# Mutating a minibinder against a NIPSNAP domain-containing protein

A tryptophan on a helix stands out at this site on a NIPSNAP domain-containing protein from Sphingomonadales, offering a broad ring for packing and a backbone for hydrogen bonding. All structures and outcomes here are computed rather than measured, so real binding may differ.

Target sequence: MNCKHLLLSVAAAVSAAAMSAPASAQIELYKDYEPSPQVVEMTTVQVDDGQFETYLQGLKSTWIASNEVAKKLGIIKDYHIYWNTAPTVGTFDLVLEIVYPSVEDWAGSKANYMKFLDAYGKANIDKGDETVRSLYNKIREIKATYVMREVIVH

Starting 69-residue binder: MKLLTLEEFKNKYDLEKLEKLYERFKIDFPVEADELFKNLEEFIEAMYYRHFFQSFDGQAEFFFEKMVQ

Predicted starting complex, target first:
């Protein structure tokens, strides 16, 4: 609860009396807002002209198939592919989103890796790696990755 | 991307960068960091196993290449 209070304590030692008089409106971490326990990871992707459907077809047997396994195991809560359909300055076409139930699931562990490897299989991992090198790297560019938490305001 | 051994992972992203990432993680996720990792070595092992989950479109490699610039 006290990270912001450490920074505020240098100023707050001066402001203590003032804060007691007018302090009813201050928003405070872990009292008035907190991050969701979930972690949302979004990857933005620009797909070469004419390759949109080719890329999606590839994702079906790689990214989507693997995330279905991870979801069944409870390692991820969900996954989504968003299509950027607005006519804007074209920096990306798709967002690949993974929702983790917790920071622990996002961070990774040997236990979760072994469960995934056992369920998904080494051959499918190898096929995915080959698809990235032989197809995806030729038809798309990853633009950015964002690791985000929903802010819950009370 | 090729699957790395733990030693190859440590060499690729070097200890100083991984330590900076751990300090950022402790600031960004103070409760979870305290619950999950006793030290840097446990954090690095977790990041190593995370790296395997997101290799299926190059996402993990991109994350680690850009994260500690």
């Amino acid at each position: 609860m006290n990270c912001k209070h450490l920074l505020l304590s240098v100023a707050a030692a001066v402001s203590a009396a003032a804060m007691s008089a007018p302090a009813s409106a201050q928003i405070e971490l872990y009292k008035d807002y907190e991050p969701s326990p979930q972690v949302v990871e979004m990857t933005t992707v620009q797909v070469d002209d004419g390759q949109f459907e080719t890329y999606l077809q590839g994702l079906k047997s790689t990214w989507i198939a693997s995330n279905e396994v991870a979801k069944k195991l409870g390692i991820i809560k969900d996954y989504h592919i968003y299509w950027n359909t607005a006519p804007t300055v074209g920096t990306f076409d798709l967002v690949l989103e993974i929702v983790y139930p917790s920071v622990e699931d996002w961070a990774g562990s040997k236990a979760n890796y072994m469960k995934f490897l056992d369920a998904y299989g080494k051959a499918n991992i190898d096929k995915g790696d080959e698809t990235v090198r032989s197809l995806y790297n030729k038809i798309r560019e990853i633009k950015a990755t964002y690791v985000m938490r929903e802010v819950i305001v009370h | 991307m090729k699957l790395l051994t733990l030693e190859e992972f440590k060499n690729k992203y070097d200890l100083e960068k991984l330590e900076k990432l751990y300090e950022r993680f402790k600031i960004d996720f103070p409760v979870e960091a305290d619950e999950l990792f006793k030290n840097l070595e446990e954090f690095i092992e977790a990041m190593y196993y995370r790296h395997f989950f997101q290799s299926f479109d190059g996402q993990a490699e991109f994350f680690f290449e850009k994260m500690v610039q």

That tryptophan, target Trp106, initially meets binder Phe25, Arg50 and Phe63. Mutations always belong to the binder, and each design is compared with its parent, the best design so far.

1. p.Phe29Ser + p.Phe63Lys is predicted to weaken binding greatly. In the parent, binder Phe29 lies against target Val103 and Arg149, and binder Phe63 against target Trp106. The mutant cannot be placed reliably, so lost aromatic packing is only a plausible explanation.

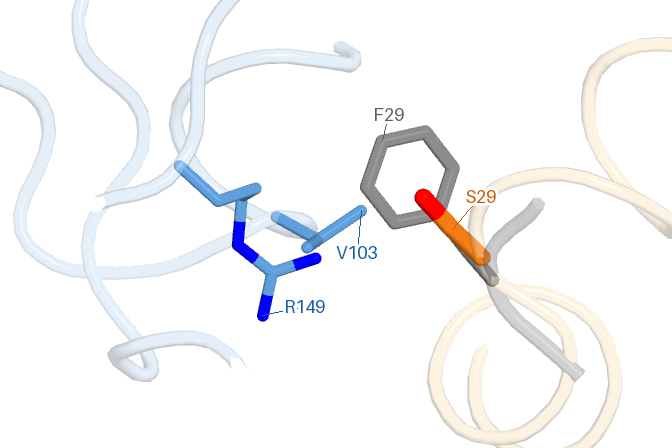
p.Phe29Ser overlaid on the parent's pose, with the old side chain gray, the new one orange, and target Val103 and Arg149 blue. Dashes in these pictures mark polar contacts in a single prediction; some don't hold up in repeat predictions, and the text doesn't count them.

2. p.Leu36Tyr + p.Phe56Gln is predicted to weaken binding. Tyrosine loses leucine's contact with target Val103. Glutamine hydrogen-bonds to target Tyr120 and the Ile125 backbone but leaves target Phe116, suggesting that the new polar bonds do not repay the lost hydrophobic packing.

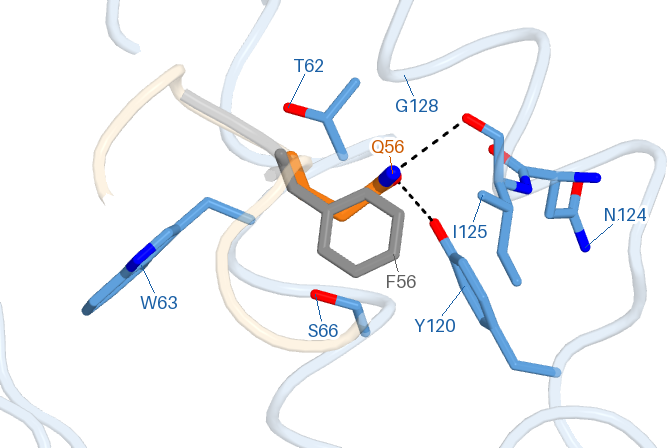
p.Phe56Gln among target Thr62, Ser66, Tyr120 and Ile125.

3. With p.Phe25Ile + p.Arg50Met, predicted binding weakens. Isoleucine keeps target Trp106 but misses Val103. Methionine preserves arginine's packing, yet cannot make its salt bridge to target Glu41 or its hydrogen bond to the Trp106 backbone. Either mutation could be responsible.

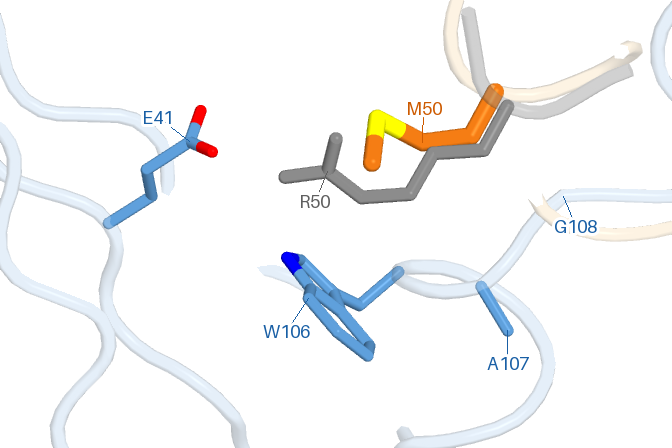
p.Arg50Met beside target Glu41, Trp106 and Ala107.

4. p.Phe29Tyr + p.Phe62Leu is expected to weaken binding. Tyrosine keeps the same partners, whereas leucine reaches only Ile142 of the target strand that phenylalanine covers at Ile142, Ala144 and Thr145. Reduced coverage may explain the result, though the added hydroxyl could also matter.

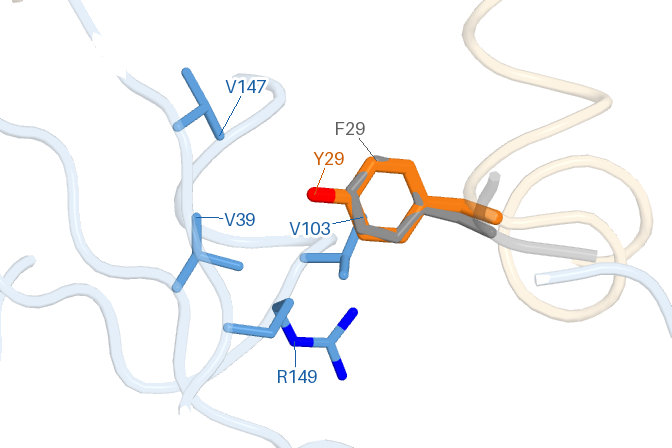
p.Phe29Tyr with target Val103 and Arg149.

5. p.Phe52Lys + p.Phe63Val leaves predicted binding about the same, and the parent stays. Lysine still rests against target Tyr113, presumably through its hydrocarbon stem, while valine trades target Trp106 for Thr145. Neither binder ring seems essential here.

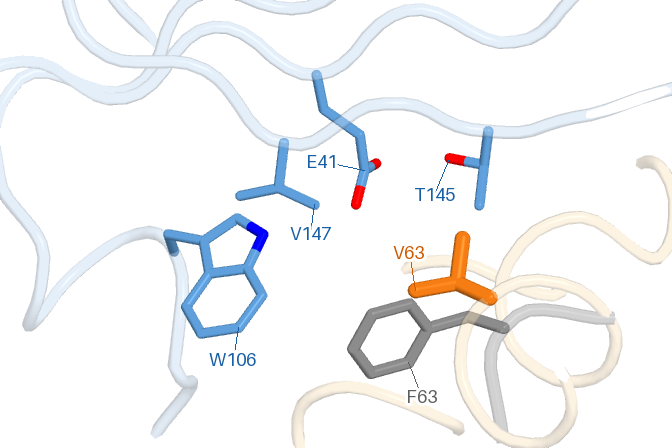
p.Phe63Val near target Trp106 and Thr145.

6. For p.Phe37Met + p.Ala46Phe, the prediction is weaker binding. Position 37 only grazes target Ala107 before and after. The new ring at 46 covers target Ala107 through Ser109, but binder Leu36 loses target Val103, so added bulk may disturb packing nearby.

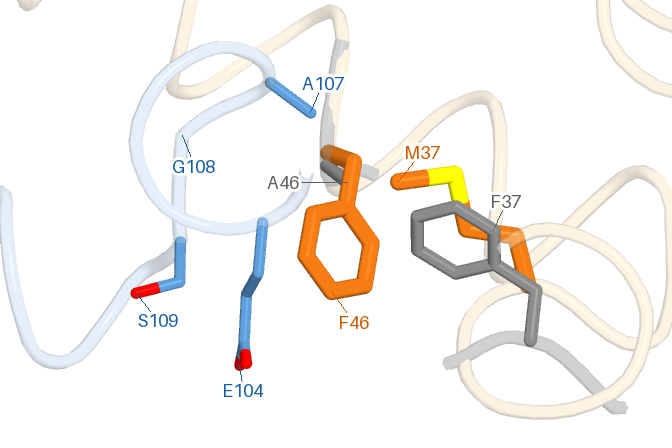
p.Phe37Met + p.Ala46Phe alongside target Ala107, Gly108 and Ser109.

7. p.Arg50Lys + p.Asp57Asn is predicted to strengthen binding, and this design becomes the parent. Lysine retains arginine's bonds to target Glu41 and Trp106. Asparagine gives up a salt bridge to target Arg140, keeps its backbone hydrogen bond there, and meets target Trp63. A neutral amide may suit these largely hydrophobic surroundings better, although neither mutation is tested alone.

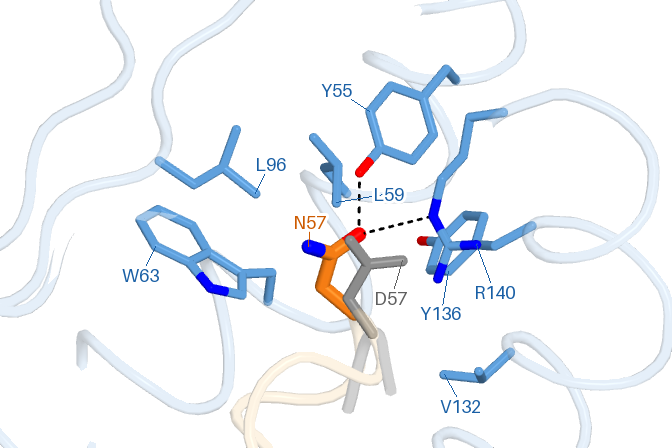
p.Asp57Asn among target Tyr55, Trp63, Leu96 and Arg140.

8. p.Glu32Tyr + p.Phe53Ile weakens predicted binding sharply. Tyrosine still touches target Val103 but forfeits glutamate's salt bridge to target Arg149. Isoleucine keeps target Asn112, Tyr113 and Phe116 while falling short of Ile75. Lost charge pairing and shorter reach may both contribute.

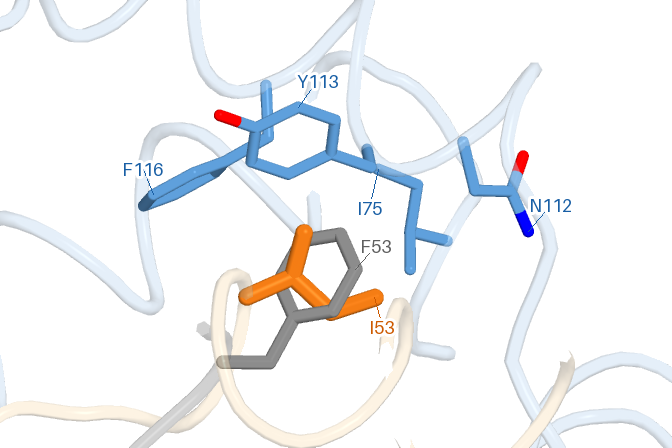
p.Phe53Ile with target Ile75, Asn112, Tyr113 and Phe116.

9. With p.Leu36Asp + p.Phe56Met, binding is expected to weaken. Aspartate replaces leucine's packing with a negative charge beside target Glu104, which probably repels it. Methionine keeps several of phenylalanine's neighbours but, like glutamine earlier, loses target Phe116.

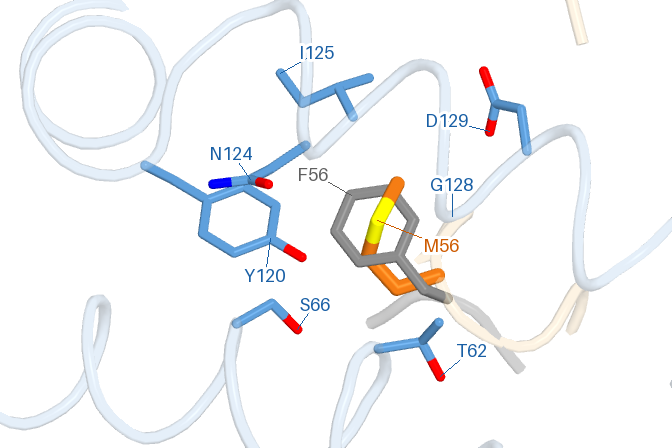
p.Phe56Met near target Thr62, Ser66, Tyr120 and Ile125.

10. p.Glu32Met + p.Lys50Ile is predicted to weaken binding severely. The parent's side chains form salt bridges with target Arg149 and Glu41, respectively, which neither hydrophobic replacement can supply. That is a likely cause, but the modelled complex is too uncertain to reveal new contacts.

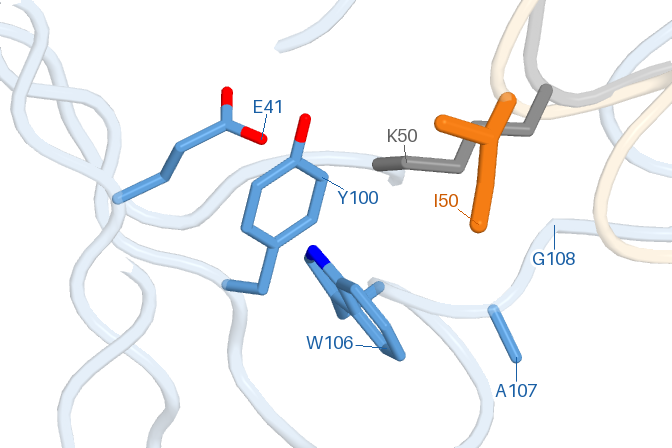
p.Lys50Ile with target Glu41, Tyr100 and Trp106.

11. p.Tyr22Trp + p.Leu36Glu gives weaker predicted binding. Neither residue at 22 contacts the target consistently. Suspicion therefore falls on glutamate, which, like aspartate, exchanges leucine's packing for a like charge near target Glu104.

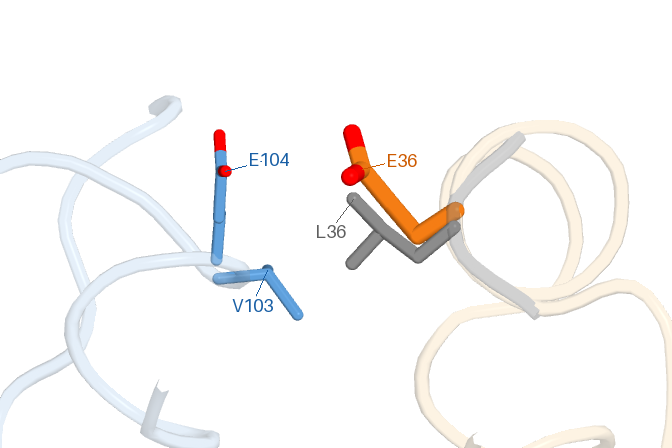
p.Leu36Glu beside target Val103 and Glu104.

12. For p.Leu36His + p.Lys50Tyr, much weaker binding is predicted. Histidine loses target Val103. Tyrosine reduces the salt bridge with target Glu41 to a hydrogen bond and drops the bond to the target Trp106 backbone, suggesting that polarity is a poor substitute for charge here.

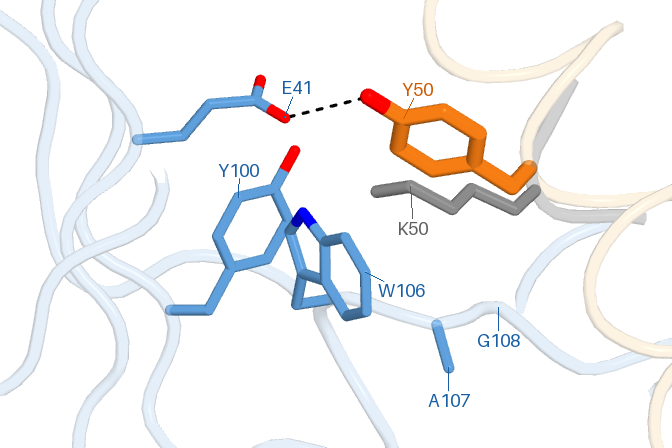
p.Lys50Tyr near target Glu41, Trp106 and Ala107.

13. p.Phe29Leu + p.Lys50Asp is expected to weaken binding greatly. Leucine removes the ring lying against target Val103 and Arg149, and aspartate reverses the charge that pairs with target Glu41. Repulsion is plausible, though no dependable binding arrangement emerges to show it.

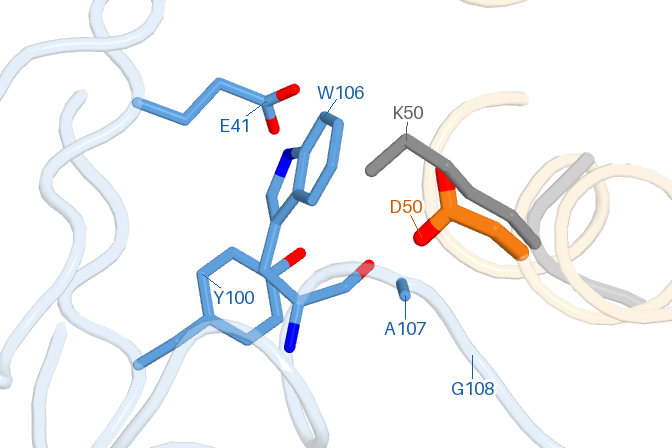
p.Lys50Asp with target Glu41, Tyr100 and Trp106.

14. With p.Glu32Lys + p.Asn57Asp, predicted binding weakens steeply. Lysine keeps target Val103 but cannot pair with the positive target Arg149. The restored aspartate loses the hydrogen bond to target Tyr55 without recovering its salt bridge to target Arg140, so both charges may be poorly compensated.

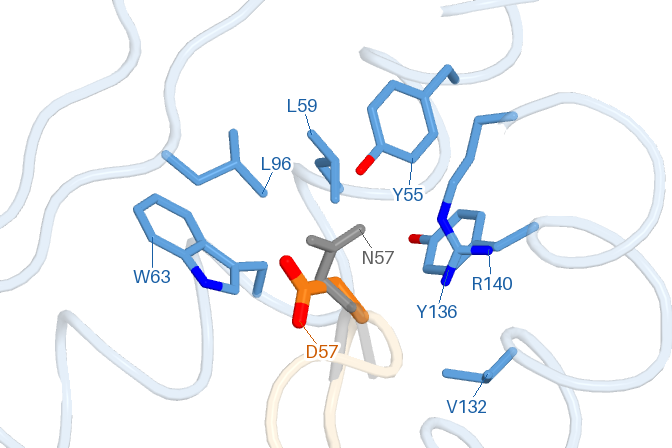
p.Asn57Asp among target Tyr55, Leu59, Leu96, Tyr136 and Arg140.

15. p.Phe56Ile + p.Lys66Gln is predicted to strengthen binding, and both mutations carry forward. Isoleucine keeps only target Phe116 from phenylalanine's broad set of partners, and position 66 has no lasting contact either way. Elsewhere, binder Lys50 gains a hydrogen bond to target Tyr100, and binder Phe52 reaches target Phe116. The helix may settle better, but other contacts disappear and the cause remains unclear.

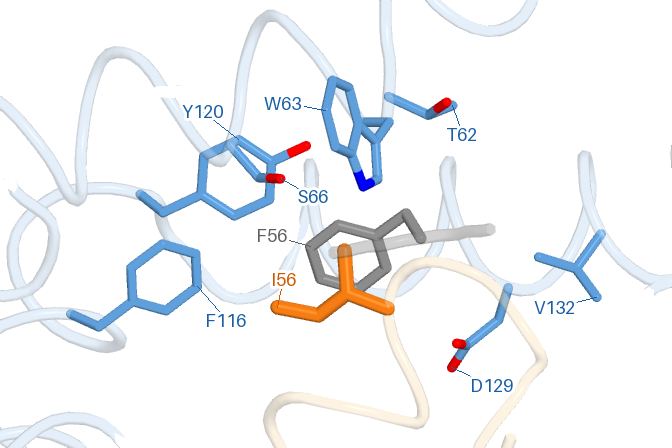
p.Phe56Ile near target Ser66, Phe116 and Tyr120.

16. p.Ala46Ser + p.Phe53Trp leaves predicted binding essentially unchanged and is not kept. Serine hydrogen-bonds to the backbone of target Ala107 and Gly108, which alanine only brushes, while tryptophan gains target Ile75 and loses Tyr113. Gains and losses may cancel.

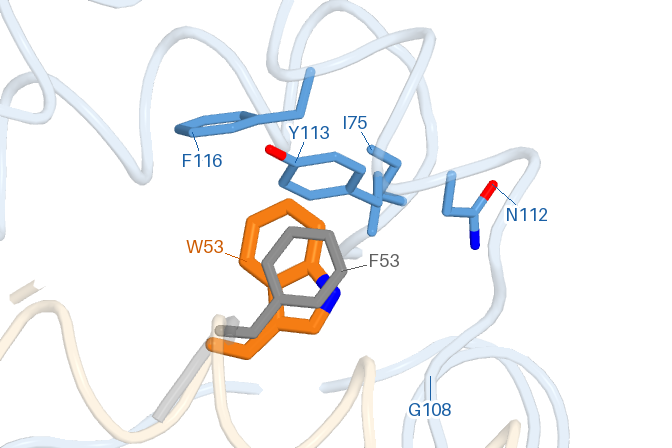
p.Phe53Trp with target Ile75, Asn112, Tyr113 and Phe116.

The best overall is design 15, carrying p.Arg50Lys + p.Phe56Ile + p.Asp57Asn + p.Lys66Gln. Its interface is modelled with confidence, and it is predicted to bind far more strongly than the starting binder.

Final sequence: MKLLTLEEFKNKYDLEKLEKLYERFKIDFPVEADELFKNLEEFIEAMYYKHFFQSINGQAEFFFEQMVQ

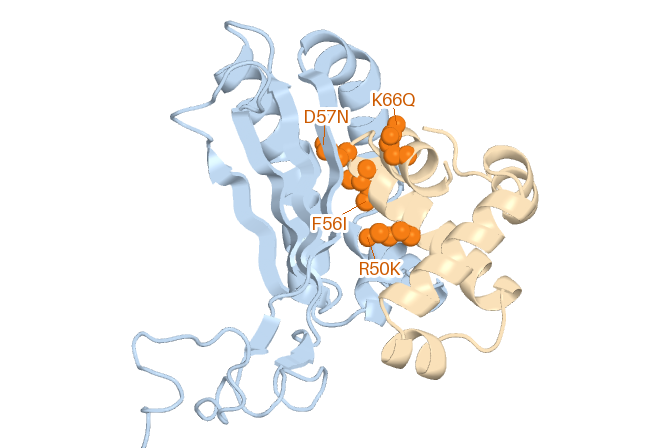
The final complex, with the target pale blue, the binder pale orange, and side chains that differ from the start as orange spheres.

Because the mutations come in pairs, the target's preferences at single positions are inferences. The predictions favor two complementary charges on the binder: lysine at 50, joining target Glu41 and the Trp106 backbone, and glutamate at 32, facing target Arg149. Around these they favor hydrophobic packing, with binder Phe25, Phe29 and Leu36 on target Val103, binder Phe53 and Ile56 on target Phe116, and binder Phe62 along the target strand at Ile142. Neutral asparagine appears to suit binder position 57, while 52 and 63 show some tolerance and 53 accepts another large aromatic.

The predictions argue against removing or reversing the charge at 32 or 50, placing an acid beside target Glu104, and giving up packing on target Val103 or Phe116 in exchange for polar contacts.